Substitutions in a minibinder against a bacterial DUF2283 domain-containing protein

The starting design is a helical minibinder of 81 residues: GEDEKMLRELLELLGKAPEATPEEYAEFFKKYPKVADFMLDGPGSKSLKKLEKKLGDDQMIEILAAMMNTLMKEIAKELNQ

Its target is a bacterial DUF2283 domain-containing protein, or one domain of it: MKVKYSRDVDILSIRLSDDPFDHAEESEGIITHFSKQGKPVLLEIQGARDFLLSSITSLIEESEVTLP

Computed backbone of the complex, before any changes:
Amino acid sequence: MKVKYSRDVDILSIRLSDDPFDHAEESEGIITHFSKQGKPVLLEIQGARDFLLSSITSLIEESEVTLP
Amino acid sequence: GEDEKMLRELLELLGKAPEATPEEYAEFFKKYPKVADFMLDGPGSKSLKKLEKKLGDDQMIEILAAMMNTLMKEIAKELNQ
Repeated sequence: MKVKYSRDVDILSIRLSDDPFDHAEESEGIITHFSKQGKPVLLEIQGARDFLLSSITSLIEESEVTLP
Repeated sequence: GEDEKMLRELLELLGKAPEATPEEYAEFFKKYPKVADFMLDGPGSKSLKKLEKKLGDDQMIEILAAMMNTLMKEIAKELNQ
């Protein structure tokens, strides 16, 4: 598994396999590339920093941490 | 409670960037699987849920751990500039 972050465009790429690409699916800024056999080979997360920060913020809000 | 313990451990781990390792993030997700489920159910999650079905939980945890580790290292670099 090879990971690359492109800071200038805020894209995180995670290569899962060296198999060739056949097709891709996109949902809300996340692109998954598949081989002809349907195996996931590359994941691209657009807005990766925003995705991470939003996930952490939402986790804190959902957890309802009680502070004095 | 459990949520306070989880958040303290998460914040401690995030504060170790850039020294934290992918294995430490993976251990956190294994200890608190609700956190991984939460991230997979958020906005943009349909592609991630399909991926989880094809790969299984262990490889999905490795992906989330790699994501957290890489992005936290980049954030730590930005704070030193």

Binder helices 1 and 3 lie along the target stretch from Ser55 to Val65. Helix 4 covers target Ile30, Pro40, Leu43 and Phe51, while helix 5 runs across target Val3, Tyr5, Leu12 and Leu52 toward Arg7 and Arg49. All structures and outcomes here are computed, and none has been checked by experiment.

Each variant is built on the working design, the best so far, and its substitutions are kept only if it does better.

How does the Leu7Asn and Gly44His variant compare with the starting design in affinity?

Prediction: The two match closely. Binder position 7 trades packing against target Ile60, Ser63 and Val65 for a hydrogen bond to Ser63. The new histidine reaches target Ile30 and Phe51, which may offset the lost nonpolar contact.

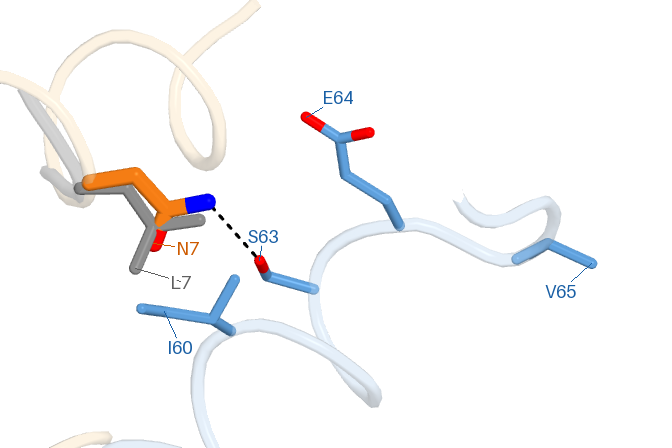
Leu7Asn beside target Ile60, Ser63 and Val65, with the old side chain gray, the new one orange and target residues blue. Throughout, dashed lines are the polar contacts of just the one model drawn; the text counts only contacts that most of the models share.

Would Gly1Ser with Asp37Lys count as an affinity-maturing change?

Prediction: No, affinity stays flat. Neither position makes lasting contact with the target, before or after substitution.

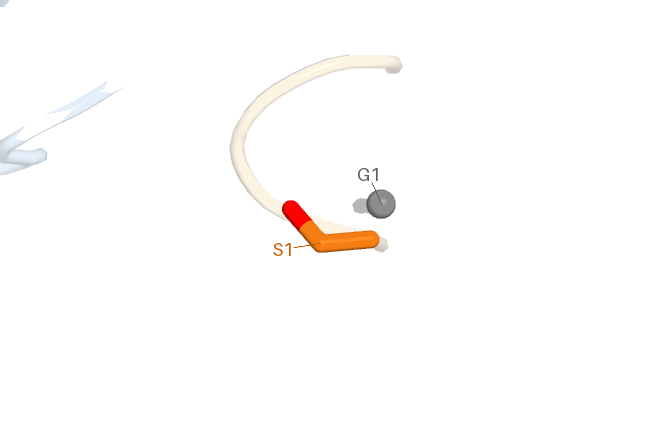
Gly1Ser, with no target residue near enough to draw.

Is it true that Asp3Glu with Leu10Phe would impair recognition of the target?

Prediction: Not true; recognition holds steady. The phenylalanine rests on target Ile56 and Leu59, where leucine only grazed the latter. Binder position 3, however, leaves target Ser63, and binder Glu78 loses its salt bridge to target Arg7.

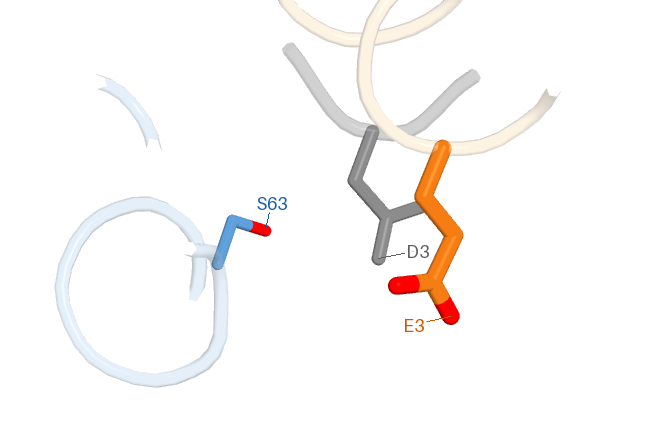
Asp3Glu beside target Ser63.

Where does the Ser47Gly and Glu74Asp variant stand against the working design?

Prediction: It binds better and becomes the working design. The shorter aspartate stays against target Tyr5 and forms a salt bridge with target Arg7, which binder Glu78 releases. Glycine gives up serine's hydrogen bond to the backbone of target Ser27 and most of its contact with target Ile30. The contacts do not settle which substitution helps.

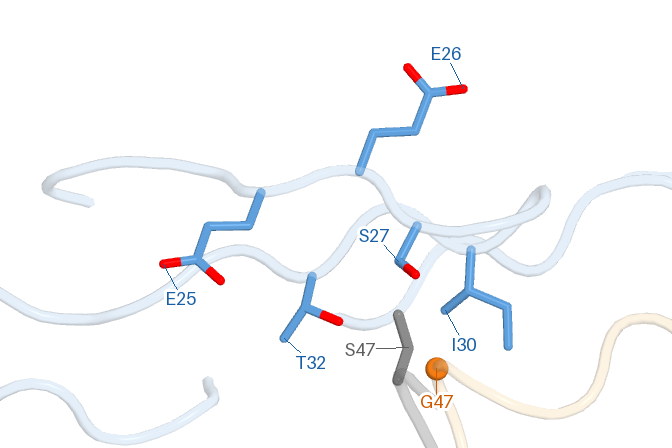
Ser47Gly near target Ser27, Ile30 and Thr32.

Would Leu51Phe, Leu55Phe and Leu71Arg together mature affinity?

Prediction: No, they erode it severely, and the binder can no longer be placed reliably. The leucines had covered target Thr32 and Leu43, Leu16 and Pro40, and Tyr5, Ala48 and Leu52, respectively. Bulkier rings or a charge in this largely nonpolar surface could be responsible, but their effects cannot be separated.

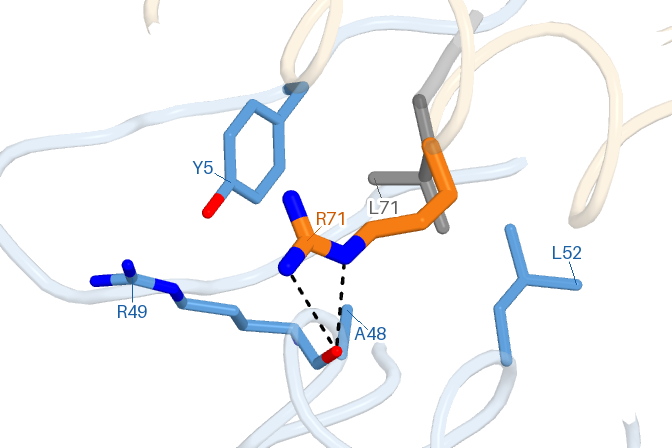
Leu71Arg among target Tyr5, Ala48, Arg49 and Leu52.

Leu11Phe with Gly42Gln would impair recognition: true or false?

Prediction: False; recognition is about the same. Both positions previously lacked stable contacts. Now phenylalanine meets target Ile60, and glutamine lies against target Ser55 and hydrogen-bonds to target Ser58, yet these additions bring no clear benefit.

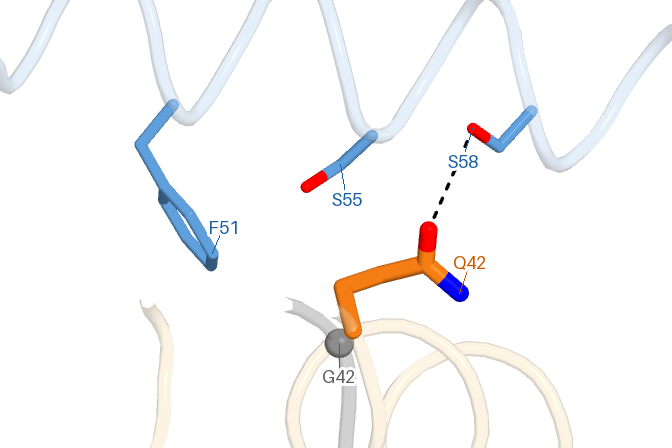
Gly42Gln near target Phe51, Ser55 and Ser58.

How does affinity with Leu7Thr and Asp74Glu compare with that of the working design?

Prediction: It is a close match. Threonine loses target Leu59 and Ile60 but hydrogen-bonds to target Ser63. Glutamate keeps target Tyr5 while dropping the salt bridge to target Arg7, which suggests that this bridge is dispensable.

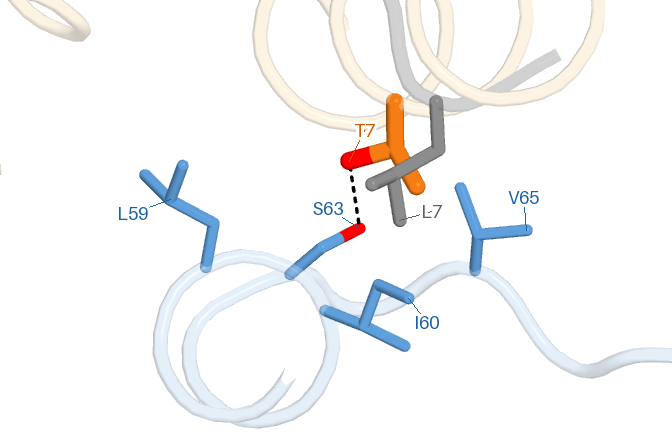
Leu7Thr beside target Leu59, Ile60, Ser63 and Val65.

Are Leu14Arg, Leu55Arg and Leu71Ile an affinity-maturing combination?

Prediction: No, affinity declines. Binder position 14 loses its faint touch on target Ile56, and position 55 keeps target Pro40 but loses Leu16. Isoleucine at 71 exchanges target Ala48 for Arg49. Charges beside nonpolar residues, or isoleucine's branching near the backbone, may fit poorly.

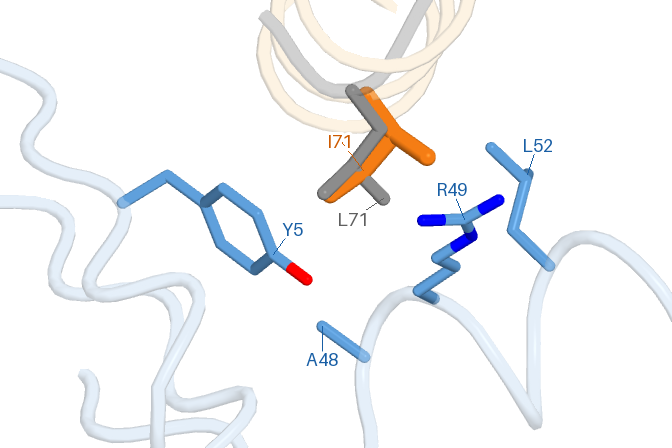
Leu71Ile among target Tyr5, Ala48, Arg49 and Leu52.

Is it true that Lys54Tyr with Glu62Trp would weaken recognition?

Prediction: Not true; recognition stays level. Tyrosine keeps lysine's contact with target Phe34 and adds Pro40, while tryptophan, like glutamate, only brushes target Met1. Aromatic rings seem to offer little at these positions.

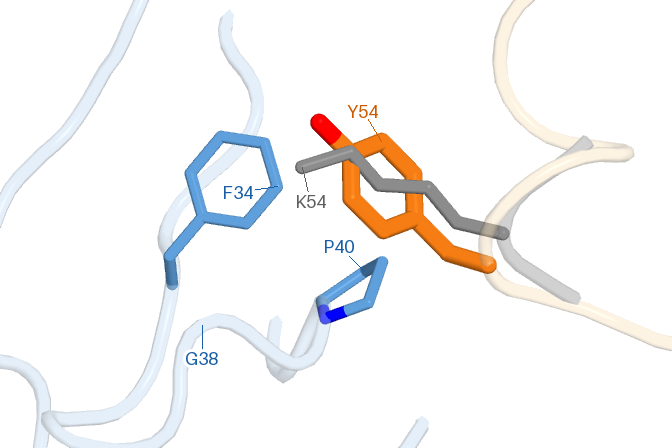
Lys54Tyr beside target Phe34, Gly38 and Pro40.

How does the Lys50Leu and Ile63Phe variant measure up in affinity?

Prediction: It falls short of the working design. Binder position 50 hardly reaches the target in either form. At 63, isoleucine sat on target Leu16 and Leu43, whereas phenylalanine spreads over Met1, Ile14, Leu43 and Ile45. Binder Lys54 also leaves target Phe34, so the larger ring may shift neighbouring packing.

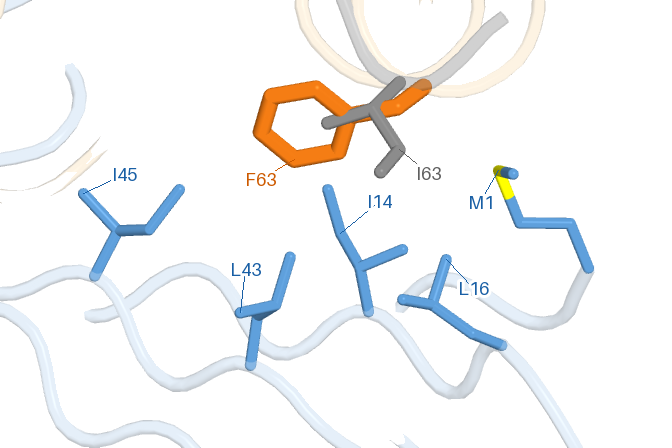
Ile63Phe among target Met1, Ile14, Leu16, Leu43 and Ile45.

Would Leu7Thr, Ile63Val and Asn69Ala mature affinity?

Prediction: No, it stays flat. Threonine again swaps nonpolar packing for a hydrogen bond to target Ser63, valine retains target Leu43 without Leu16, and binder position 69 stays out of contact. Added packing by binder Met67 and Met68 may compensate.

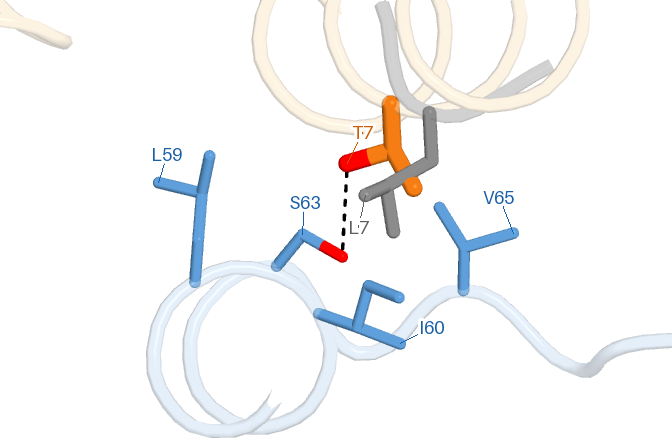
Leu7Thr near target Leu59, Ile60, Ser63 and Val65.

Gly42Gln with Ser45Ala would impair recognition: true or false?

Prediction: False; recognition improves, and both substitutions join the working design. Glutamine gains contact with target Ser55, and alanine settles on target Phe51, which serine only skimmed. Binder Gly44 regains a backbone hydrogen bond to target Glu28. Alanine suits both a helix and an aromatic neighbour. Since Gly42Gln gave no gain alongside Leu11Phe, alanine plausibly contributes, though it is never tested alone.

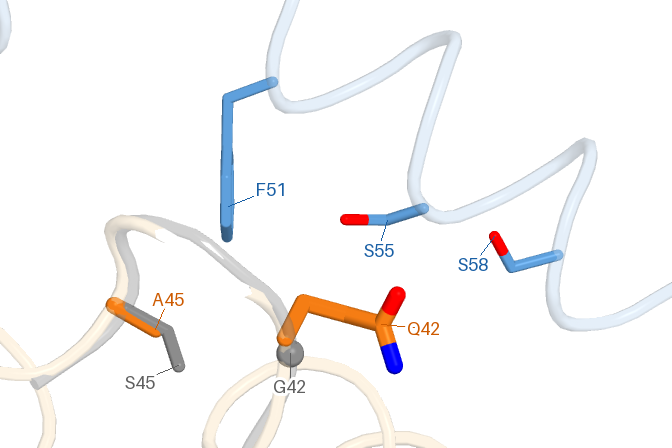
Ser45Ala and Gly42Gln beside target Phe51, Ser55 and Ser58.

How does the Glu4Ala and Ala66Thr variant compare with the working design?

Prediction: Their affinities are similar. Alanine just reaches target Val65, where glutamate had no stable contact, and threonine firms up a marginal contact with target Met1 and Val3. Binder Leu48 meanwhile loses target Phe51, perhaps cancelling any gain.

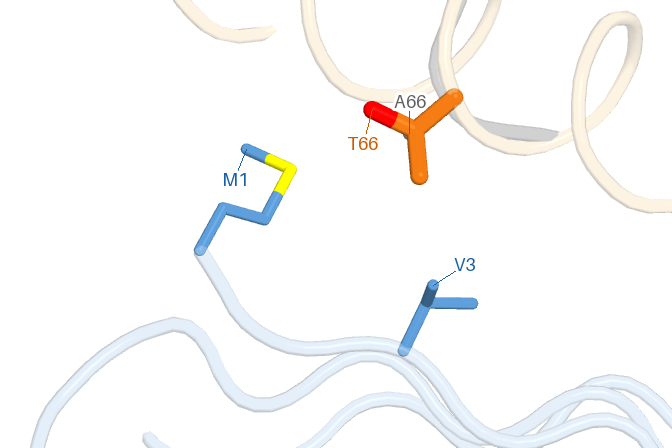
Ala66Thr beside target Met1 and Val3.

Would Gln42Leu with Ala45Ser be an affinity-maturing change?

Prediction: No, it erodes affinity. The two positions still meet target Ser55 and Phe51, but target Glu28 loses its hydrogen bond with binder Gly44 and its salt bridge with binder Lys46. A nonpolar leucine beside serine and a polar hydroxyl beside phenylalanine may be poorer pairings that unsettle this part of the binder.

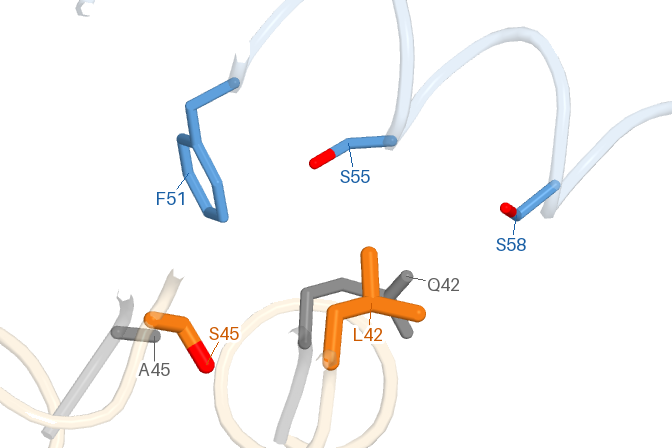
Gln42Leu and Ala45Ser beside target Phe51, Ser55 and Ser58.

Is it true that Gly1Ser with Asp74Glu would impair recognition?

Prediction: Not true; recognition remains steady. Serine gains only a glancing contact with target Leu67. Glutamate again keeps target Tyr5 and forfeits the bridge to target Arg7, further evidence that this bridge alone does not explain the earlier gain from Ser47Gly with Glu74Asp.

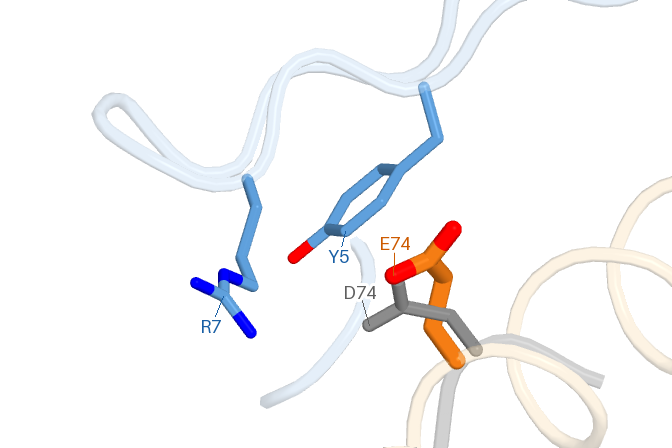
Asp74Glu beside target Tyr5 and Arg7.

Where does a variant with Leu55Val, Met68Tyr and Lys77Asp stand in affinity?

Prediction: It outperforms the working design, and all three substitutions are kept. Tyrosine spans target Leu52 and Ile56, where methionine met only Leu52, and valine preserves contact with target Pro40. Aspartate, like lysine, scarcely touches target Arg7, but reversing the charge may ease repulsion. Broader packing and better electrostatics are both plausible, and neither is isolated.

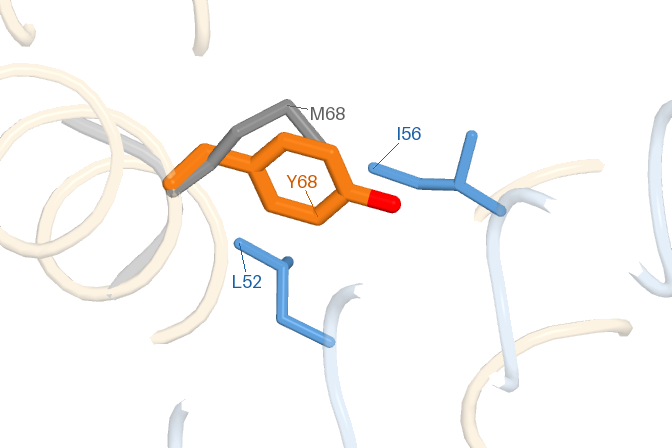
Met68Tyr beside target Leu52 and Ile56.

Would Leu48Phe with Ile75Ala mature affinity?

Prediction: No, affinity drops sharply. Phenylalanine keeps target Ile30 and Phe51 but exchanges Leu43 for Ile45, while alanine loses isoleucine's contact with target Arg49. Binder helix 1 also sheds contacts with target Leu59, Ser63 and Val65, suggesting that added bulk at one site, lost bulk at the other, or both alter how the binder sits.

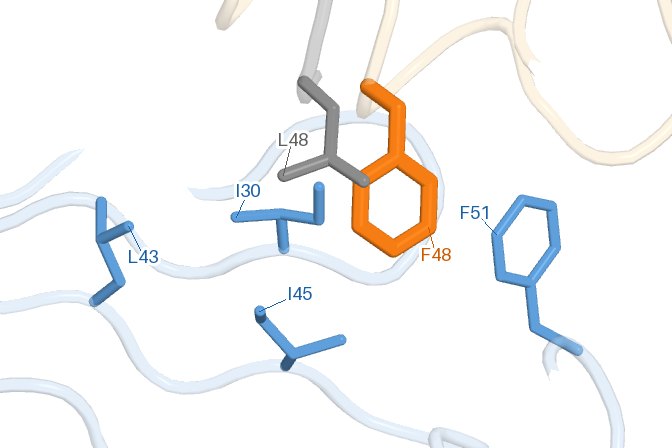
Leu48Phe among target Ile30, Leu43, Ile45 and Phe51.

The best design overall carries Gly42Gln, Ser45Ala, Ser47Gly, Leu55Val, Met68Tyr, Glu74Asp and Lys77Asp. It is predicted to bind far better than the starting design, with a confidently modelled interface.

Its sequence is: GEDEKMLRELLELLGKAPEATPEEYAEFFKKYPKVADFMLDQPGAKGLKKLEKKVGDDQMIEILAAMYNTLMKDIADELNQ

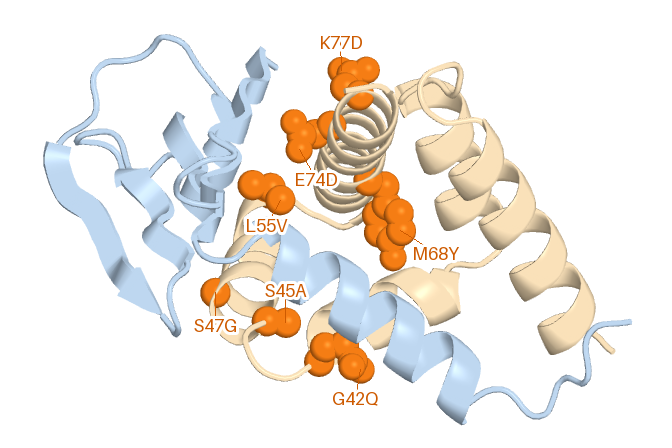
The final complex, with the target pale blue, the binder pale orange and side chains that differ from the start as orange spheres.

The predictions favor a binder that covers the target's nonpolar surface with closely fitted side chains. Binder Ala45, Leu48 and Met67 gather around target Phe51. Binder Leu51 and Val55 meet target Pro40, binder Ile63 meets target Leu16, and binder Tyr68 and Leu71 share target Leu52. Binder Met6, Leu7 and Phe38 cover target Leu59, although position 7 also tolerates small polar residues that hydrogen-bond to target Ser63.

Around this core, the favored designs have glutamine at 42 against target Ser55, glycine at 47, and Ile75 against target Arg49. Acidic side chains face target Arg7 and Arg49, with either aspartate or glutamate acceptable at 74.

The predictions disfavor combinations that put phenylalanine at binder positions 48, 51, 55 or 63, put arginine at 14, 55 or 71, change Leu71 to isoleucine, trim Ile75 to alanine, or pair Leu42 with Ser45. These substitutions all come in groups, so individual blame is uncertain. Extra contacts alone often leave predicted affinity unchanged, and the size and polarity of each side chain appear to matter more.